Side-chain requirements of a nanobody designed against a trypanosomatid ubiquitin-conjugating enzyme

The target was a putative ubiquitin-conjugating enzyme from the Trypanosomatidae. The site lay mainly in the C-terminal part of its sequence, where helices and adjoining loops present a mixture of nonpolar and charged side chains.

Target sequence: MSVRTVRRANMDFARLTELAKSGSPTIRAVDMADENGATDHGDAFHWRVRVMPPAESIYHGTTYDILFTLSREDYPFKPPAVRVLTRIFNPMVSEDGAVCEGLLHNDDWKPTTPVPDVVAHVVKAIFVDYKIYAVLNERAAGVMATATPEEFKKHVQRTRASDARA

Starting nanobody (VHH) sequence: QVQLQESGGGLVQPGGSLRLSCAASGGTSDTYFLSWVRQAPGEGREWVSSILSDNGYTFYADSVKGRFTIARDNVKNTLYLLMDSLKSDDTAVYYCAKAELKKGGGFTLHWGQGTQVTVSS

Predicted complex (target, then binder):
Amino acid sequence: MSVRTVRRANMDFARLTELAKSGSPTIRAVDMADENGATDHGDAFHWRVRVMPPAESIYHGTTYDILFTLSREDYPFKPPAVRVLTRIFNPMVSEDGAVCEGLLHNDDWKPTTPVPDVVAHVVKAIFVDYKIYAVLNERAAGVMATATPEEFKKHVQRTRASDARA
Amino acid sequence: QVQLQESGGGLVQPGGSLRLSCAASGGTSDTYFLSWVRQAPGEGREWVSSILSDNGYTFYADSVKGRFTIARDNVKNTLYLLMDSLKSDDTAVYYCAKAELKKGGGFTLHWGQGTQVTVSS
Repeated sequence: MSVRTVRRANMDFARLTELAKSGSPTIRAVDMADENGATDHGDAFHWRVRVMPPAESIYHGTTYDILFTLSREDYPFKPPAVRVLTRIFNPMVSEDGAVCEGLLHNDDWKPTTPVPDVVAHVVKAIFVDYKIYAVLNERAAGVMATATPEEFKKHVQRTRASDARA
Repeated sequence: QVQLQESGGGLVQPGGSLRLSCAASGGTSDTYFLSWVRQAPGEGREWVSSILSDNGYTFYADSVKGRFTIARDNVKNTLYLLMDSLKSDDTAVYYCAKAELKKGGGFTLHWGQGTQVTVSS
């Protein structure tokens, strides 16, 4: 693990923290975390980012915690891995919060990408766009495929309400 | 305008096989699900299987997994349900459905007229 990788991870974390403190409508809080999203022994290679989905999103109105896990060996040349810590009813997010690698591991990743733009891309992909890269939650996909938007929203709200965090 | 027309239903003995077809036309969305949904007499609608337009990913209800196969012919714009090892509790009206997904979280659901499948000894 290089000194440059550690410095870049800390710089990027500081940029996200400043954005949250400046009143971002989307990024509400940023914490160092461990590999499970706990913050009592966190480091610069695990970011727990609390987001408010945009107003146009069916998920808007509550916050979701997203864990970004940085490669200690390859960051920023390898993008962060993404996991949704908050329970979510979404075809692209497994019940364990796993997200398809193709969400960030695509042709659009560049080491020079500003970290606020990385978070914005993830938020748009999970909460706004319905371009489904992979089905990781078949129950959510089946409901989306055969229910009205109003019925799908009820599942979204019920699932979120069942999560004790935040 | 989305148009969905099912065919291929009929009477079959337990353990038998049947293939349903759904001619699908129209629509404006690049991303959609095509699905089979069934309704037994006196019951609510039960999701059976779906296929995603983008990558052809298929998934199934537990009650039919291993016995039913969903497939799509992109040239003919036809959705199929291949049903094997049929049981009496598979008796239902089978509907074809299309969910067109819109950017920004909206989607529109379309239904066919249904085709009757009867499994009886």

All structures and effects described here came from computational prediction, and none was confirmed by experiment. Each mutant was made from the best design so far, termed the incumbent, and compared with it. Residues are numbered sequentially along each chain, without an antibody numbering scheme.

The first mutant, K103P, altered CDR3, where binder Lys103 lay near the like charge of target Lys124. With K103P, the modelled complex seemed about as tightly bound as before. The proline made no lasting contact with the target, while binder Asn55 gained a hydrogen bond to the backbone of target Tyr133. Repulsion between the lysines had probably cost little, and the starting design remained the incumbent.

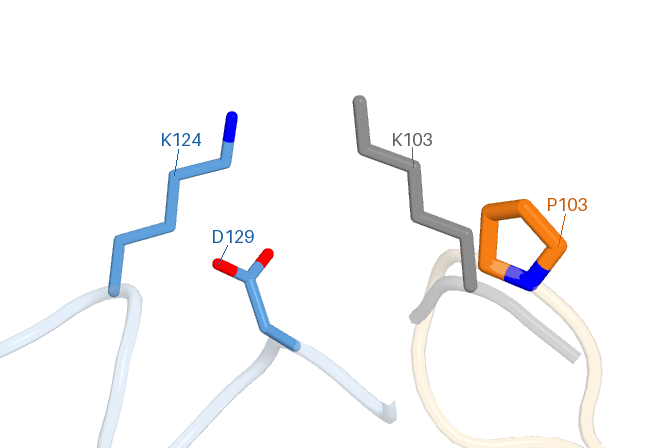
K103P near target Lys124 and Asp129, with the old side chain in gray, the new one in orange and target residues in blue. The close-ups each come from a single predicted structure, whose polar contacts are dashed; some don't hold up in repeat predictions, and the text doesn't count them.

Further along CDR3, L109F replaced a leucine that rested against target Thr146 and Ala147. The edit greatly weakened predicted binding and was discarded. The nanobody could no longer be placed reliably on the target, so new contacts could not be assigned. A rigid aromatic ring may have been too large for the space that leucine occupied.

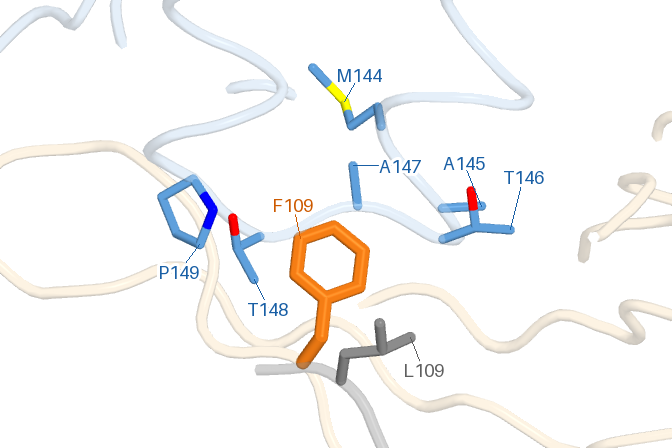
L109F beside the target segment from Met144 to Pro149.

In CDR1, F33I changed a phenylalanine that contacted target Ile132, Ala141, Met144 and Ala145. In the prediction, F33I appeared to impair binding severely, and Phe33 was retained. No dependable arrangement of the complex emerged. Isoleucine is also hydrophobic, which suggests that the breadth of the ring was needed to span this patch of loop and helix.

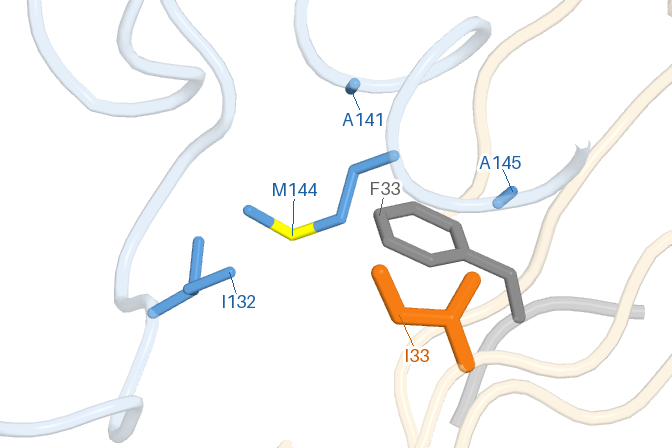
F33I with target Ile132, Ala141, Met144 and Ala145.

The CDR2 edit F59R put arginine in place of a ring lying against target Glu138, Ala141 and Gly142. Under F59R, the computed affinity moved sharply downward, and the incumbent stood. The binding geometry became uncertain. Although arginine could in principle pair with the glutamate, the shallow helix surface formed by alanine and glycine probably suited a flat, nonpolar ring better.

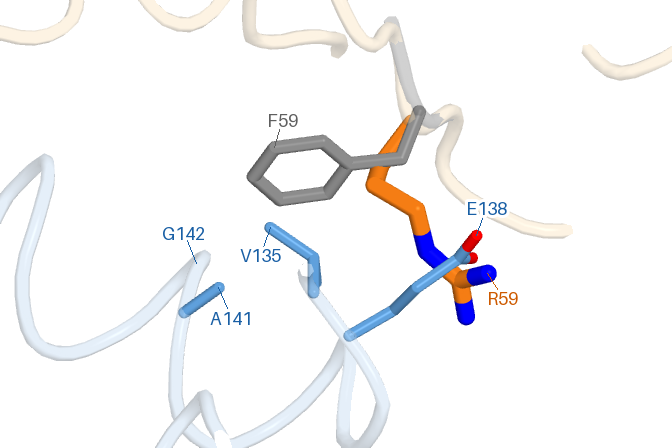
F59R laid onto the earlier design's pose, with target Val135, Glu138, Ala141 and Gly142.

S35L enlarged a CDR1 serine that only grazed target Ala145 and Thr146. The predicted effect was that binding became much weaker, so the edit was not kept. The mutant had no well-defined position on the target. The serine's light contact may have reflected a narrow gap with no room for leucine.

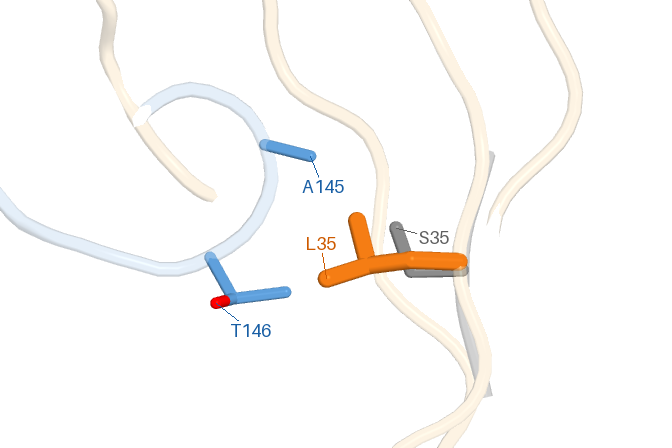
S35L superimposed on the earlier design's pose, beside target Ala145 and Thr146.

Binder Tyr57, in CDR2, lay against target Val135 and Glu138 and hydrogen-bonded to the latter. Carrying Y57R, the nanobody was expected to bind far less readily, and the tyrosine stayed. There was no reliable complex in which to look for a salt bridge to Glu138. Tyrosine presumably supplied a combination of ring packing and hydrogen bonding that a complementary charge could not replace.

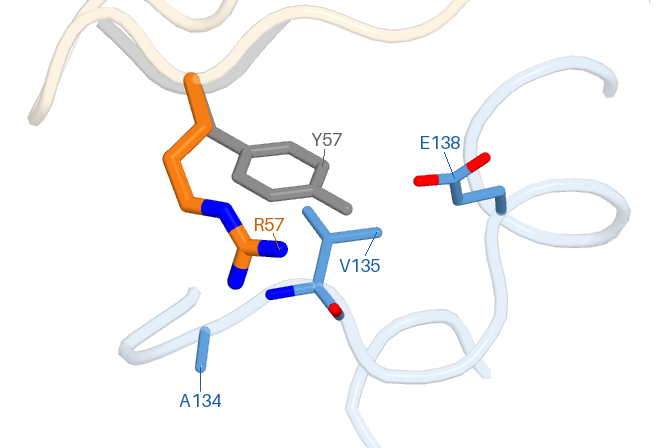
Y57R laid onto the earlier design's pose, with target Ala134, Val135 and Glu138.

L101H exchanged the CDR3 leucine that packed against target Tyr130 and Met144. With L101H, the modelled complex seemed more loosely bound, and the edit was dropped. The histidine merely brushed target Asp129. Elsewhere, binder Ala99 lost its contact with target Ala145, and binder Trp111 came to rest on target Thr146. The more polar imidazole was probably a poor partner for the aromatic ring and methionine that leucine had covered.

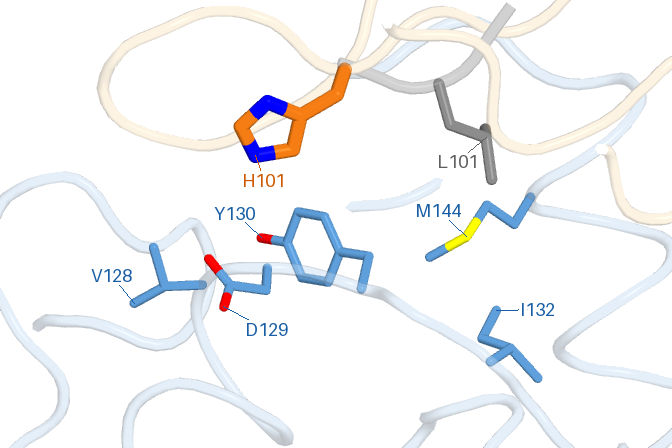
L101H with target Val128, Asp129, Tyr130, Ile132 and Met144.

S35T added a methyl group to binder Ser35, the residue in light contact with target Ala145 and Thr146. This edit greatly weakened predicted binding and was rejected. As with leucine, no trustworthy placement was obtained. Since threonine keeps a hydroxyl group, the two substitutions together pointed to added bulk as the likelier problem than lost polarity.

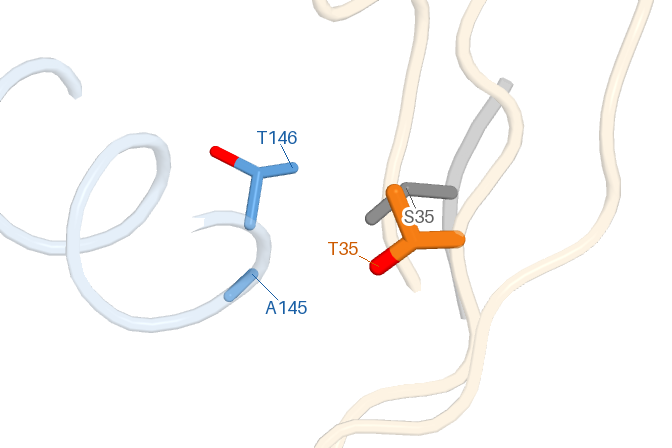
S35T beside target Ala145 and Thr146.

In CDR2, D54F replaced an aspartate that made only marginal contact with target Ile132. D54F appeared to impair modelled binding and was set aside. The new ring nevertheless packed against target Tyr133, and binder Asn55 gained a hydrogen bond to the backbone of that residue. These added contacts did not explain the decline.

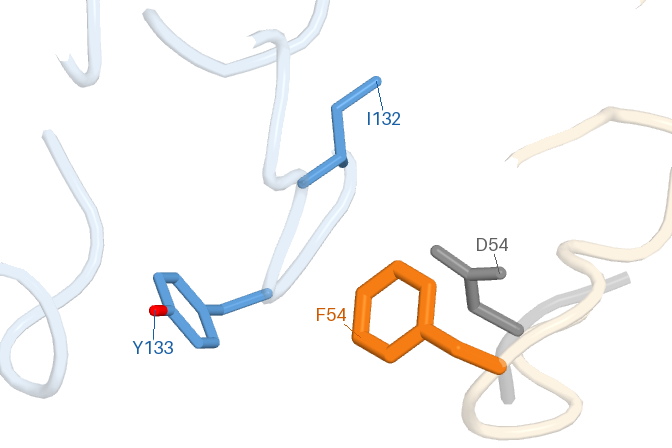
D54F with target Ile132 and Tyr133.

D54S substituted serine for the same aspartate at the edge of target Ile132. Under D54S, the computed affinity moved upward, and this mutant became the incumbent. Ser54 formed a hydrogen bond to the backbone of Ile132, and binder Asn55 formed one to the backbone of target Tyr133. The Asn55 bond had also appeared with K103P and D54F without a net benefit, so the serine's own bond was the more plausible cause. A small hydroxyl side chain can donate a hydrogen bond, which neither a charged aspartate nor a phenyl ring can do.

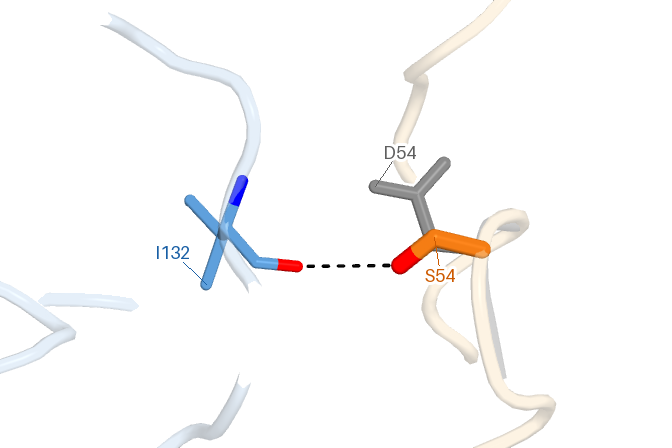
D54S beside target Ile132.

On the new background, L52I changed the branching of a CDR2 leucine that leaned on target Ile132. The predicted effect was that binding became much weaker, and Leu52 was kept. The isoleucine reached both Ile132 and target Val135, but binder Ser54 lost its hydrogen bond and binder Tyr57 no longer packed against target Glu138. Binder Lys65 gained a salt bridge to Glu138, binder Gly104 made a main-chain hydrogen bond with target Ile58, and binder Lys103 lay near target Lys124. Such scattered changes suggested that branching close to the backbone had shifted the seating of the nanobody.

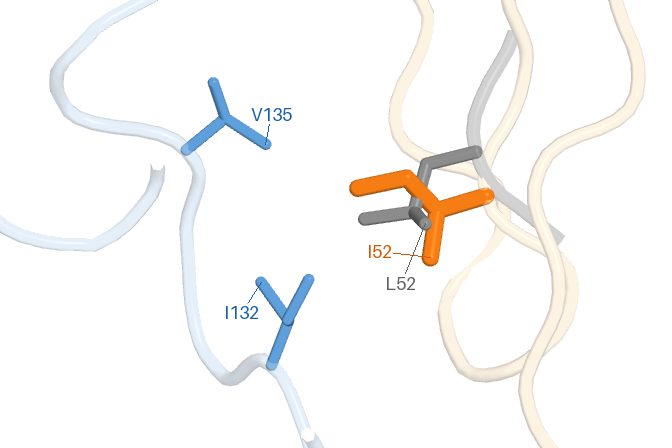
L52I with target Ile132 and Val135.

Binder Lys102, in CDR3, had only a glancing contact with target Tyr130. Carrying K102Y, the nanobody was expected to bind more readily, and the edit joined D54S in the incumbent. The tyrosine touched Tyr130 just as lightly, and the bond from binder Asn55 to target Tyr133 disappeared. The contacts therefore did not account for the gain, although an effect on loop conformation or charge was possible.

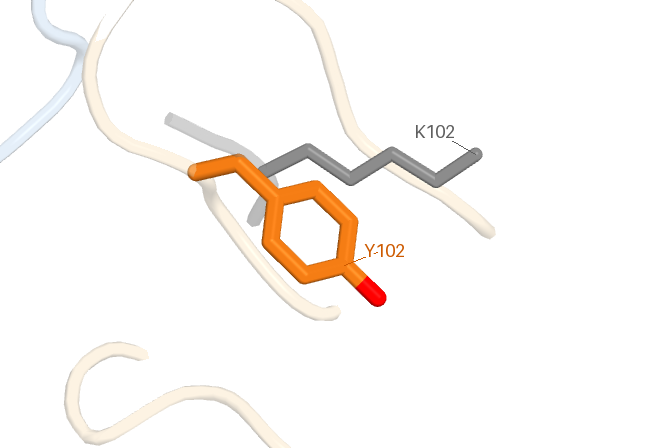
K102Y, with no target residue close enough to be drawn.

G105I added a side chain to a CDR3 glycine whose backbone was hydrogen-bonded to that of target Val128. With G105I, the modelled complex seemed about as tightly bound, and the incumbent was unchanged. The isoleucine skimmed target Tyr130, binder Gly104 took over the bond to Val128, and binder Asn55 regained its bond to target Tyr133. The loop apparently compensated by using the neighbouring glycine.

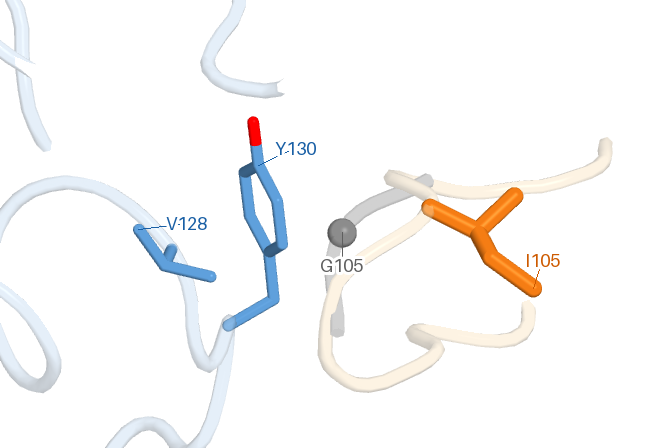
G105I with target Val128 and Tyr130.

At the start of CDR3, A99L enlarged an alanine that sat against target Ala145. The edit greatly weakened predicted binding and was not adopted. The nanobody's position on the target could not be established. Close contact between alanines leaves little spare volume, and leucine may have held the surfaces apart.

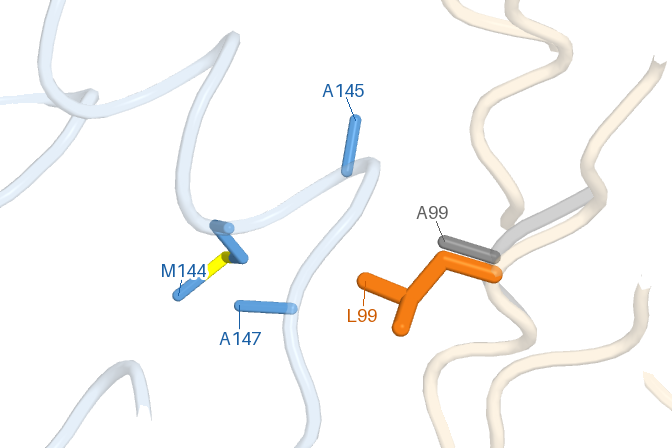
A99L with target Met144, Ala145 and Ala147.

A99V made a smaller addition to the same alanine opposite target Ala145. In the prediction, A99V appeared to impair binding severely, so Ala99 remained. The valine contacted target Met144 as well as Ala145, and binder Lys65 formed a salt bridge with target Glu138. However, binder Phe59 lost contact with target Gly142, and binder Gly105 lost its backbone bond to target Val128. Together with A99L, this implied that even modest bulk here disturbed the wider interface.

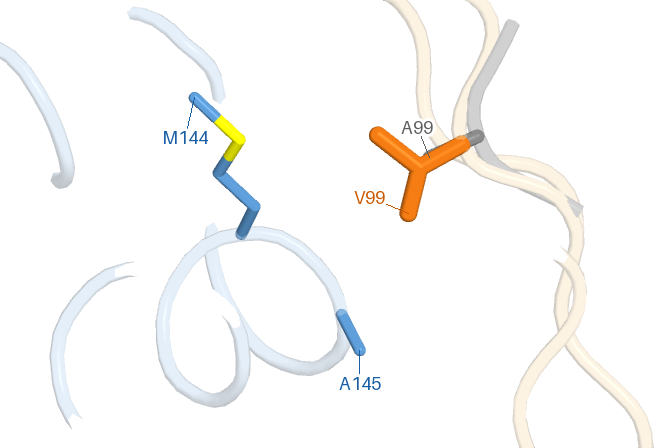
A99V beside target Met144 and Ala145.

Y57R was then applied to the D54S+K102Y incumbent, in which the tyrosine still packed against target Val135 and Glu138 and hydrogen-bonded to the glutamate. Under Y57R, the computed affinity again moved steeply downward, and the edit was discarded. Once more the complex had no dependable geometry. The same result on both backgrounds strengthened the inference that this site preferred the phenolic ring to a flexible cation.

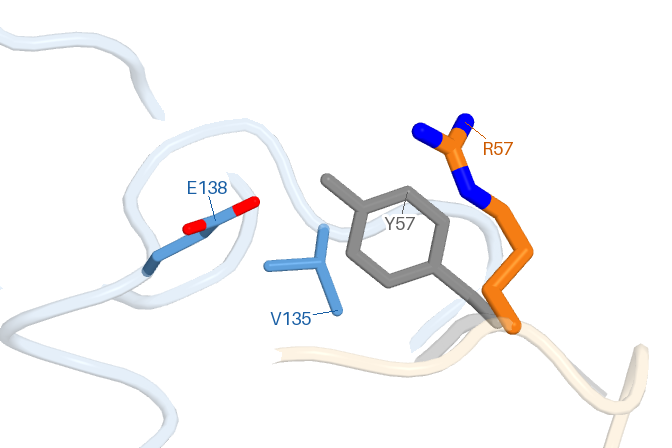
Y57R superimposed on the earlier design's pose, with target Val135 and Glu138.

F107W enlarged the CDR3 ring that nestled among target Met144, Thr148, Pro149 and Phe152. The predicted effect was that binding became stronger, and the edit was carried into the incumbent. Trp107 kept those contacts, extended to target Ile58 and Tyr130, and hydrogen-bonded to the target backbone at Met144 and Ala147, although binder Trp47 lost contact with target Gly142. The indole probably filled this largely hydrophobic pocket more completely while offering a hydrogen-bond donor that a phenyl ring lacks.

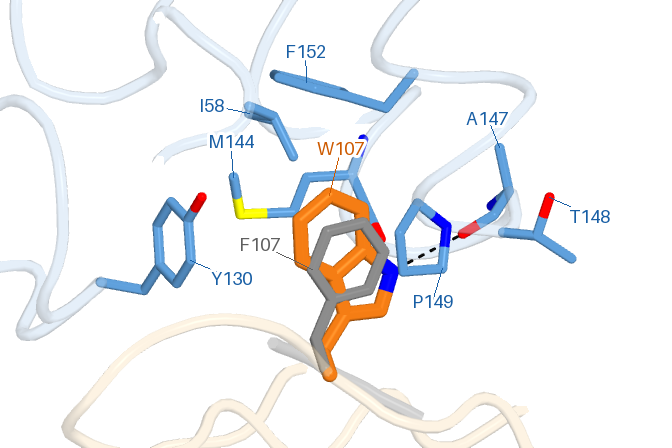
F107W with target Ile58, Tyr130, Met144, Ala147, Thr148, Pro149 and Phe152.

K103R exchanged the CDR3 lysine, which by then lay against target Asp129, for another basic residue. Carrying K103R, the nanobody was expected to bind much as before, and the edit was not kept. The arginine sat near the like charge of target Lys131, and binder Phe33 lost its contact with target Ile132. Since proline had also made little difference, the side chain at this position probably contributed little.

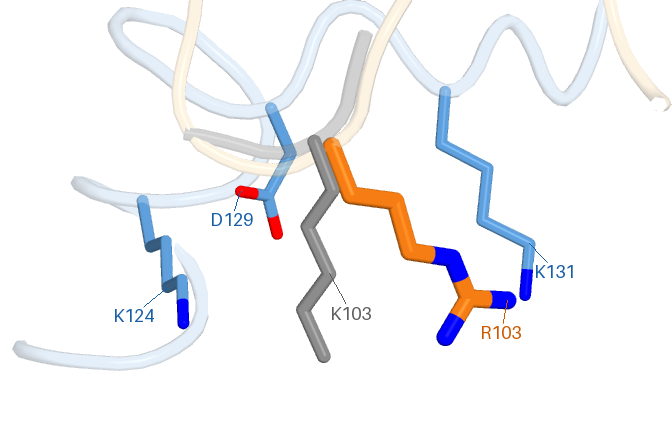
K103R with target Lys124, Asp129 and Lys131.

The best design overall was D54S+K102Y+F107W. Its predicted binding was far better than that of the starting nanobody, and its interface was modelled with confidence.

Final sequence: QVQLQESGGGLVQPGGSLRLSCAASGGTSDTYFLSWVRQAPGEGREWVSSILSSNGYTFYADSVKGRFTIARDNVKNTLYLLMDSLKSDDTAVYYCAKAELYKGGGWTLHWGQGTQVTVSS

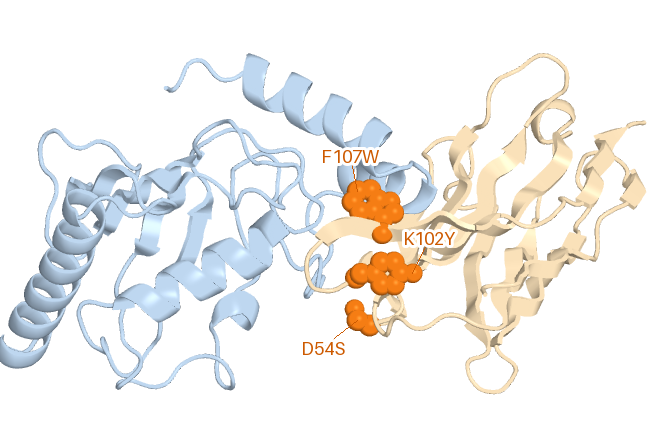
The whole final complex, with the target in pale blue, the binder in pale orange and the side chains that differ from the start as orange spheres.

Taken together, the predictions favoured a binder that covered the target surface from Tyr130 to Phe152 with closely fitted aromatic and aliphatic side chains. Binder Phe33 bridged target Ile132 and the helix around Met144, binder Tyr57 and Phe59 lay against target Glu138, and binder Trp107 combined packing near target Pro149 and Phe152 with hydrogen bonds to the backbone. Leucine was preferred to the alternatives tried at binder positions 52, 101 and 109. Position 54 favoured a small hydroxyl side chain able to reach the target backbone, and position 102 favoured tyrosine over lysine for reasons that remained unclear. Positions 103 and 105 tolerated the edits tried without benefiting from them.

The predictions argued against enlarging binder Ser35 or Ala99, both of which faced target Ala145, and against trading aromatic rings for arginine near target Glu138. They also disfavoured histidine at binder position 101, phenylalanine at 54 or 109, and isoleucine at 33 or 52. On this surface, a hydrophobic side chain appeared to help only when its size and shape matched the space available.